# Fitting a minibinder to an archaeal beta-lactamase domain protein

A tryptophan sits in a loop of the target, a beta-lactamase domain protein from a Thermoplasmatota archaeon. Its broad ring belongs to a site made mostly of loops, with several histidines and a mix of acidic and basic side chains. The binder is an 85-residue minibinder that meets this site mainly with its second and third helices. Every structure and binding effect described here is computed, not measured, however believable it looks.

The target sequence: MMKLKILYDNEAEKPLVSSWGFSAFIEGEKENVLFDTGDKGGVLKNNMDEMGIEVDSVDKIVISHEHHDHTGGLFDILDDSMEVYLLKAFSKRFKDKVKRKGQLVEVKDTQDISEDIKTTGKIGSSIVEQSLLLDYKDGYIVLTGCAHPGLSKILKEASRYGDIKGAVGGFHGFDKLVELDDLSIIVPCHCTKYKNKIRNKYPERSMDCYAGLELDLEGE

The starting binder sequence: QKFTFEDLINGDDEALEYFSHQLSSRLFKLYGPDAAIDFQLNLENGEPFSDKEIEVVFEYSKEQGFTFEEAEEIKEQLKKWDYNQ

Each mutant is built on the current lead, the best design so far, and compared with it. Edit names always refer to binder positions.

## Mutant 1: E17N

Can you tell whether E17N affects binding? It doesn't appear to, as the prediction is about the same. The binder's Glu17, in helix 2, rests against target His67 and hydrogen-bonds to the backbone of His68, but its charge lies near the target's similarly negative Asp69. Asparagine keeps the histidine contacts without that charge, and binder Gln22 gains hydrogen bonds to target Asp39 and Lys40. These changes sound helpful, yet the starting design remains the current lead.

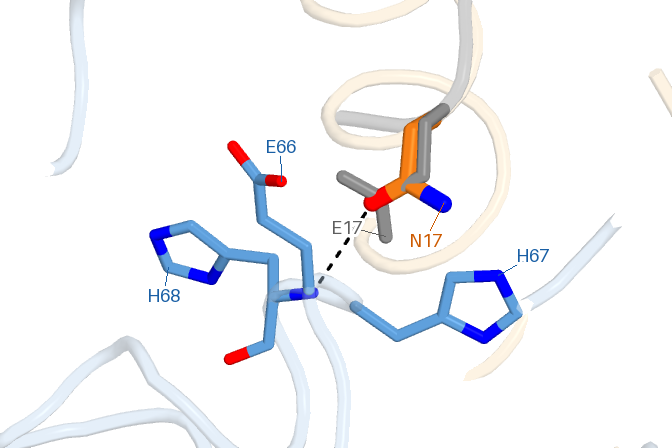
E17N beside target Glu66, His67 and His68, with the old side chain in gray, the new one in orange and target residues in blue. Throughout, dashed lines are the polar contacts of just the one model drawn; a bond that most other predictions lack is treated as absent in the text.

## Mutant 2: Q85N

Should you expect Q85N to leave binding intact or change it? The prediction leaves it intact. The binder's last residue only grazes target Ser126, whether it is glutamine or the shorter asparagine, so there is probably little to gain or lose. The edit is not kept.

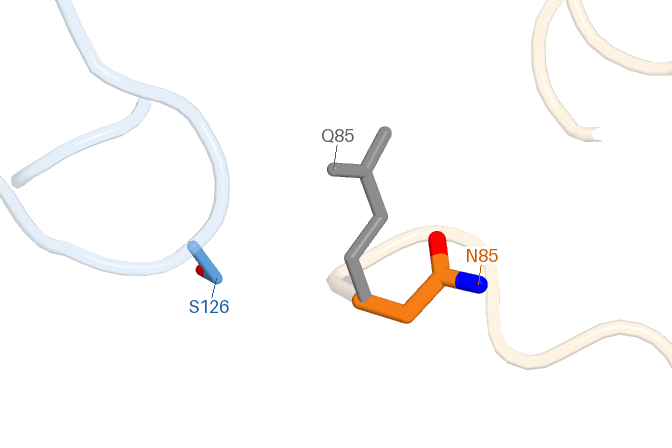
Q85N beside target Ser126.

## Mutant 3: F28I+I37A+D38Y

Which word fits the binding of F28I+I37A+D38Y, stronger or weaker? Weaker, by a wide margin in the prediction. In the current lead, Phe28 of helix 2 lies against target Asn10, Ser18, Ser19 and Trp20. In helix 3, Ile37 touches target Trp20, Cys191 and Lys193, while Asp38 forms a salt bridge with that lysine.

The mutant cannot be placed reliably on the target, so its contacts are unknown. Shrinking both side chains near Trp20 while removing a charge pair plausibly costs too much, but the blame cannot be divided. The edits are dropped.

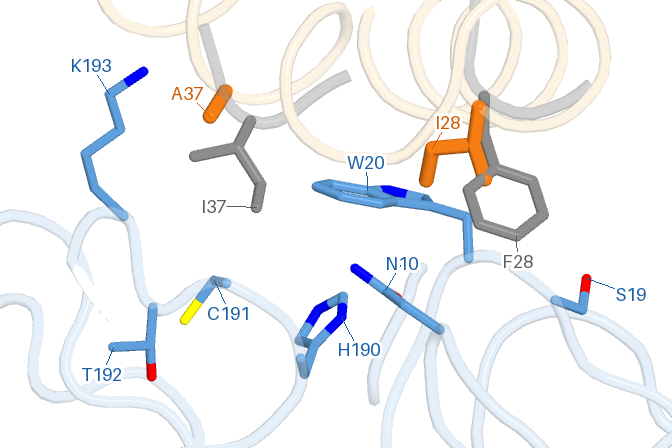
I37A and F28I, laid onto the earlier design's pose, near target Asn10, Trp20, Cys191 and Lys193.

## Mutant 4: E17M+L41Y+Q85V

Might E17M+L41Y+Q85V harm binding, or help it? Predicted binding worsens sharply, and no dependable pose emerges. Methionine has no side-chain group to match binder Glu17's hydrogen bond to the target's His68 backbone. Tyrosine puts a ring and a hydroxyl where Leu41, in helix 3, meets target His172 and Lys193. Either seems a likelier culprit than valine at the loosely attached tail, though neither is tested alone. The current lead stands.

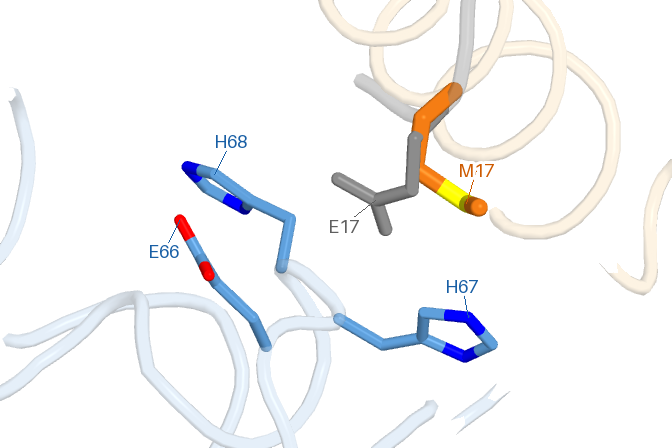
E17M beside target Glu66, His67 and His68.

## Mutant 5: F28H+L41F+N45K

Does F28H+L41F+N45K weaken or strengthen binding? It is predicted to strengthen it. The binder's His28 keeps phenylalanine's packing against target Asn10, Ser18, Ser19 and Trp20, and adds a hydrogen bond to the Asn10 backbone. A ring with polar nitrogens may suit this partly polar surface. Binder Phe41 retains leucine's contacts with target His172 and Lys193 and also reaches Gly173. Position 45, in helix 3, makes no lasting target contact before or after.

Elsewhere, binder Gln22 gains a hydrogen bond to target Asp39, while binder His21 and Tyr83 lose their packing against target His67 and Ile127, respectively. The new rings are the likeliest source of the gain, but the credit belongs to the set. All three edits enter the current lead.

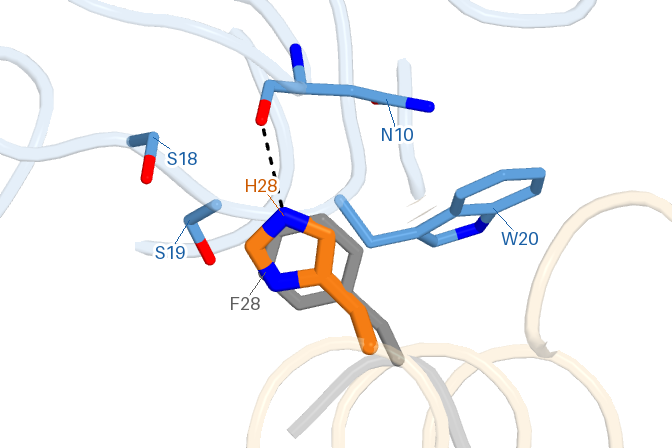
F28H beside target Asn10, Ser18, Ser19 and Trp20.

## Mutant 6: E14P+E17M+E44D

Can you say whether E14P+E17M+E44D affects binding? It seems to, with predicted binding falling steeply. The binder's Glu14 packs against target Arg93 and forms a salt bridge with it. Proline hardly reaches the arginine and may also disturb helix 2. Binder Met17 still touches target His67 but loses the hydrogen bond to the His68 backbone.

In helix 3, Glu44 hydrogen-bonds to target His172, whereas the shorter aspartate only brushes it, and binder Phe41 loses its contact with that histidine too. Several polar links vanish together, and the mutant is set aside.

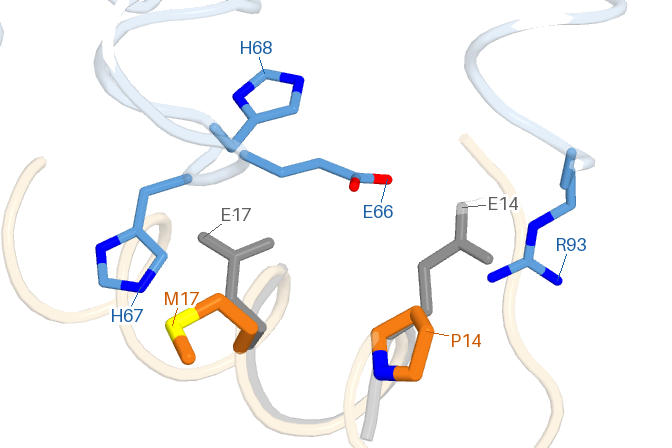
E17M and E14P with target Glu66, His67, His68 and Arg93.

## Mutant 7: F3V+P33S+I37M

Would you expect F3V+P33S+I37M to preserve binding or alter it? It is predicted to preserve it. Binder position 3, in a loop, has no stable contact with the target either way. In helix 3, Ser33 keeps proline's packing against target Asn10 and adds a hydrogen bond. Met37 stays on target Trp20 and Cys191 but trades Lys193 for Thr192, and binder Asp38 loses its salt bridge to Lys193. Gains and losses may cancel, and the current lead is unchanged.

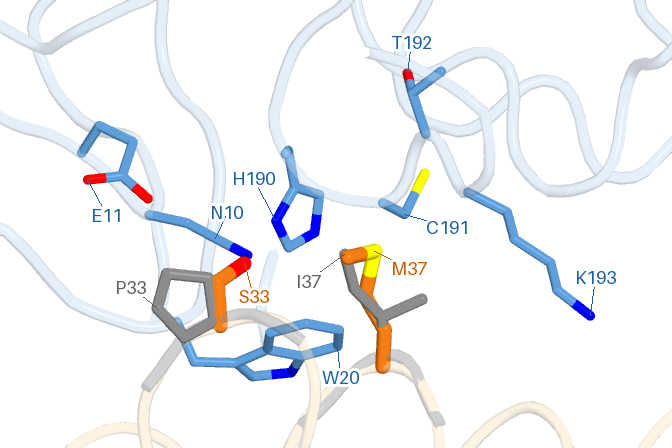
I37M and P33S near target Asn10, Trp20, Cys191, Thr192 and Lys193.

## Mutant 8: Q22N+S24W+A36M

Is stronger or weaker the word for Q22N+S24W+A36M? Much weaker, according to the prediction, which finds no convincing pose. The binder's small Ser24, in helix 2, and Ala36, in helix 3, both lie against target Trp20, so tryptophan and methionine may crowd that ring. Shortening binder Gln22 could also put its hydrogen-bond partners, target Asp39 and Lys40, out of reach. These explanations remain inferences, and none of the edits is retained.

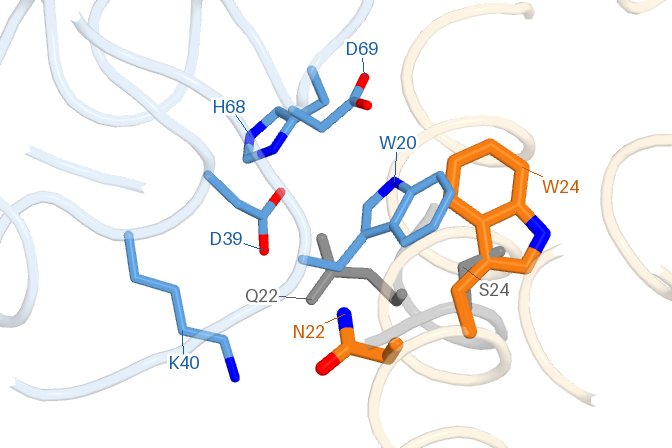
Q22N and S24W near target Trp20, Asp39, Lys40, His68 and Asp69.

## Mutant 9: E17M+E44R+N84D

Could E17M+E44R+N84D cost binding, or enhance it? It comes at a heavy predicted cost. Binder Met17 again rests on target His67 without bonding to the His68 backbone. Arg44 reverses glutamate's charge and gives up the hydrogen bond to target His172, finding no steady partner instead. In the binder's tail, Asn84 hydrogen-bonds through its backbone to target Ser126, but Asp84 merely skims Ile127. Binder His21 also loses its hydrogen bond to target Trp20. The combined losses probably explain the drop, and the current lead stays.

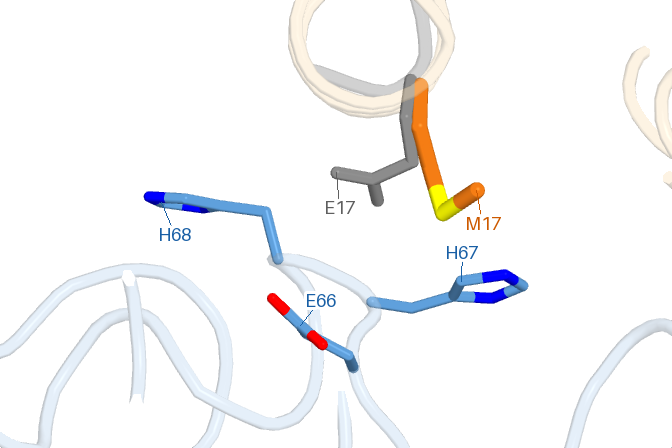
E17M with target Glu66, His67 and His68.

## Mutant 10: Q85N

Does Q85N strengthen or weaken the current lead's binding? Neither, as the prediction holds steady. Just as in the starting design, both side chains make only glancing contact with target Ser126. The edit is again left out.

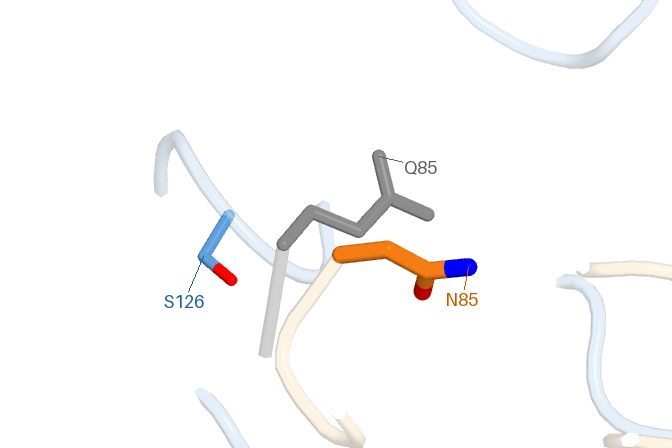
Q85N next to target Ser126.

## Mutant 11: E17D

Can you tell whether E17D affects binding? It seems to, and predicted binding improves. Like glutamate, the binder's Asp17 packs against target His67 and hydrogen-bonds to the His68 backbone, but its shorter side chain no longer holds a negative charge near Asp69. Binder Asp12 and Glu14 gain salt bridges with target Arg93 and Lys97, respectively, and binder His21 now packs against His68.

Relief from repulsion is probably not the whole story, since asparagine also offered it, without benefit, in the starting design. Aspartate may let this end of helix 2 settle more favorably against the target. E17D joins the current lead.

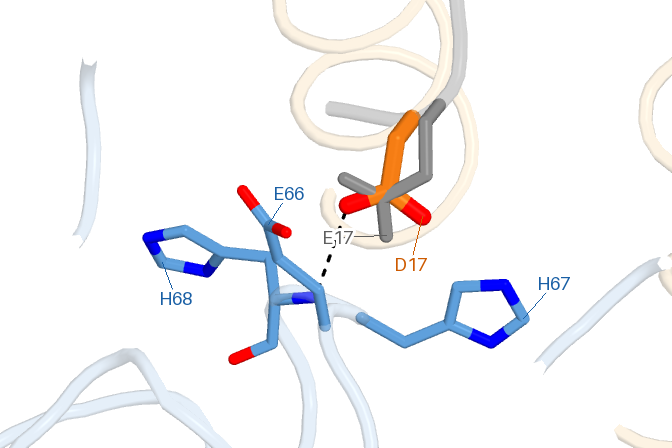
E17D beside target Glu66, His67 and His68.

## Mutant 12: H21N

Should you expect H21N to leave binding as it is, or shift it? Predicted binding stays about as it is. The binder's His21, in helix 2, hydrogen-bonds to target Trp20 and Asp69 and packs against His68 and Asp69. Asparagine preserves all of this except the hydrogen bond to Asp69, while binder Tyr83 gains contact with target Ile127 and His148. A small amide apparently does most of the ring's job here, but the edit is not adopted.

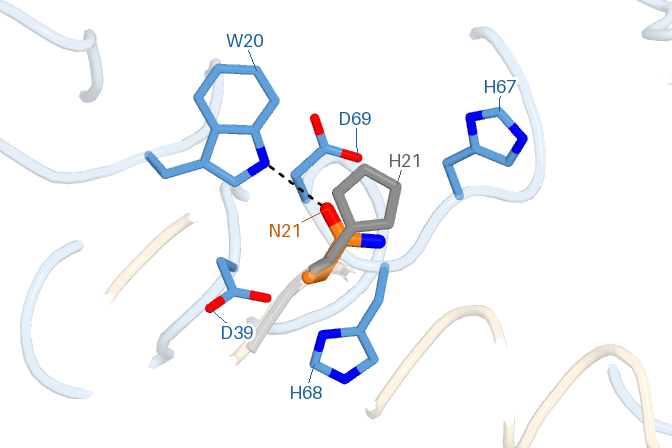
H21N among target Trp20, Asp39, His67, His68 and Asp69.

## Mutant 13: Y18I+H21N+P33S

Stronger or weaker: which describes Y18I+H21N+P33S? Neither, since predicted binding is about equal. In helix 2, Ile18 packs against target His68 as tyrosine does, suggesting that an aromatic ring is optional. Binder Asn21 keeps histidine's packing and now hydrogen-bonds to target Trp20, Asp39, His68 and the Asp69 backbone. Ser33 again adds a hydrogen bond to target Asn10.

The richer network brings no clear gain, perhaps because polar groups must give up bonds to water to form it. The current lead remains.

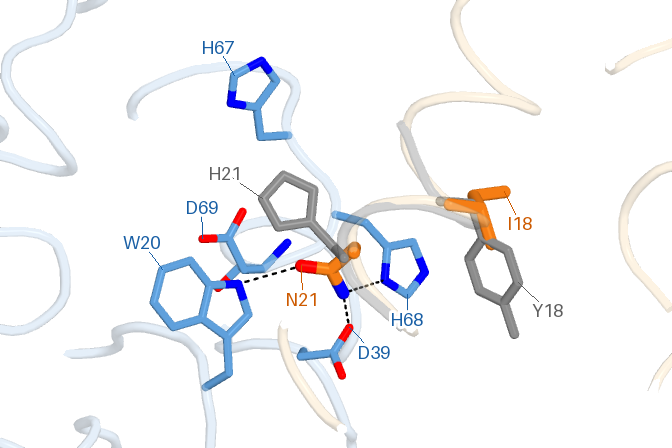
H21N and Y18I near target Trp20, Asp39, His67, His68 and Asp69.

## Mutant 14: S24E+D38A+E44Q

Might S24E+D38A+E44Q hurt binding, or improve it? It is predicted to hurt badly, leaving no trustworthy pose. Glutamate puts a larger, charged group where binder Ser24 meets target Trp20. Alanine cannot reproduce binder Asp38's salt bridge to target Lys193. Glutamine could still hydrogen-bond to target His172, but lacks the charge of binder Glu44. Any of these may contribute, and all are discarded.

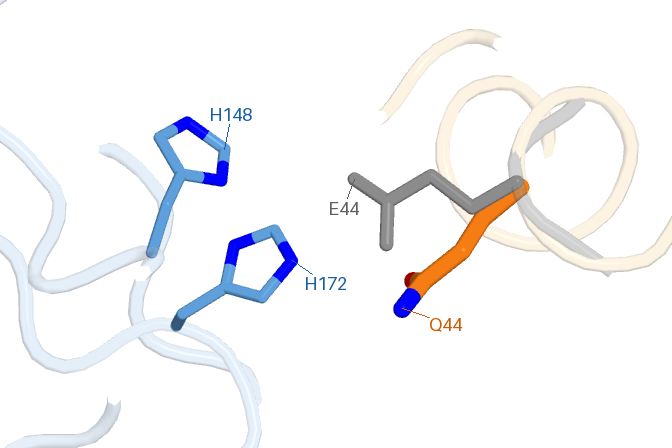
E44Q, laid onto the earlier design's pose, beside target His148 and His172.

## Mutant 15: E14Y+S25K+D38Q

Does E14Y+S25K+D38Q weaken or strengthen binding? It weakens predicted binding greatly. In the current lead, Ser25 of helix 2 only brushes target Ser19, Trp20, Asp39 and Lys40, whereas lysine packs against Asp39 and forms a salt bridge with it. However, binder Tyr14 keeps only the packing against target Arg93, losing the salt bridges to Arg93 and Lys97, and Gln38 scarcely meets target Lys193.

Binder Asp12 also loses its salt bridge to Arg93, and Gln22 its hydrogen bond to target Lys40. The new charge pair seems unable to repay these losses, so the current lead holds.

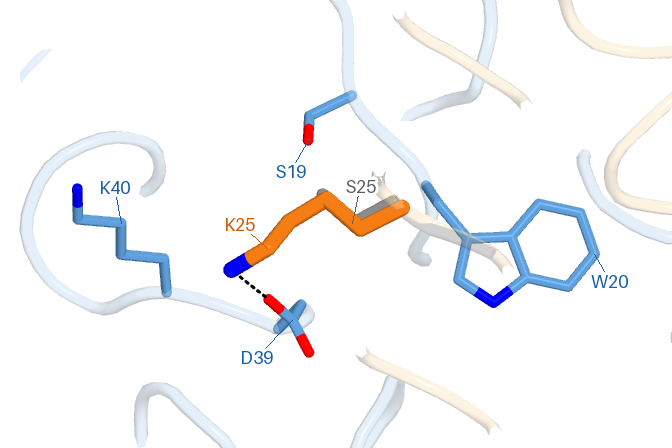
S25K beside target Ser19, Trp20, Asp39 and Lys40.

## Mutant 16: D12T+Y83M+N84Y

Can you say whether D12T+Y83M+N84Y affects binding? It doesn't appear to, since the prediction is roughly level. Threonine at binder loop position 12 gives up the salt bridge to target Arg93, and binder Glu14 loses its bridge to Lys97. In the tail, Tyr83 rests on target His67, while Met83 only grazes Ile127. Binder Tyr84 keeps the backbone hydrogen bond to target Ser126, adds packing against Ser126 and Ile127, and hydrogen-bonds to His148. Its gains may offset the losses, and the edits are not carried forward.

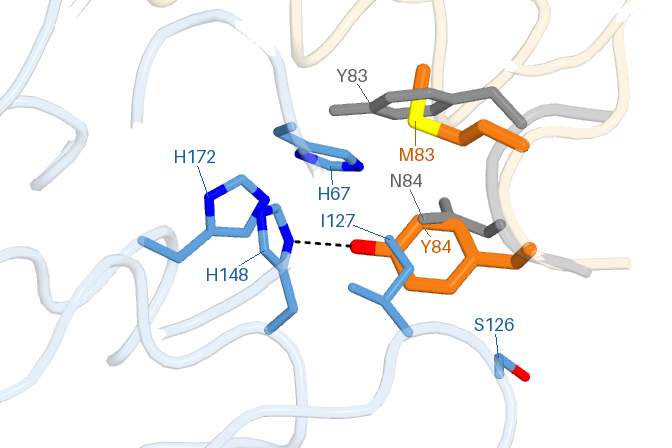
N84Y and Y83M near target His67, Ser126, Ile127, His148 and His172.

## What this target wants from a binder

The best design is mutant 11, which carries E17D+F28H+L41F+N45K. It has a confidently modelled interface and is predicted to bind better than the starting design.

Its sequence: QKFTFEDLINGDDEALDYFSHQLSSRLHKLYGPDAAIDFQFNLEKGEPFSDKEIEVVFEYSKEQGFTFEEAEEIKEQLKKWDYNQ

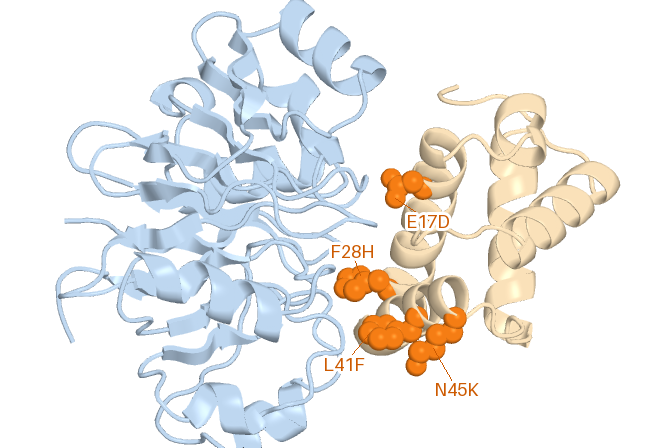
The whole final complex, with the target in pale blue, the binder in pale orange and side chains that differ from the start as orange spheres.

Around target Trp20, the predictions favor a close fit, with small residues at binder positions 24 and 36, a sizeable nonpolar one at 37, and histidine or asparagine at 21. They favor histidine at 28, bonding to the target's Asn10 backbone, together with phenylalanine at 41 against target His172, Gly173 and Lys193. That pair is supported only as part of a combined mutant.

The clearest single preference is aspartate at binder position 17, which bonds to the target's His68 backbone while keeping its charge clear of Asp69. The predictions also favor keeping the acids at 14, 38 and 44, which face target Arg93, Lys193 and His172, respectively. Asp38's salt bridge can nevertheless lapse without a net penalty, as in mutant 7. Binder positions 3, 12, 18, 33 and 83 to 85 tolerate at least some changes.

The predictions argue against methionine at 17, enlarging Ser24, shrinking Ile37 to alanine and replacing those three acids, although each appears only alongside other edits. They favor preserving the fit around Trp20 and the polar links on either side of it, because an added hydrogen bond or salt bridge does not by itself ensure better predicted binding.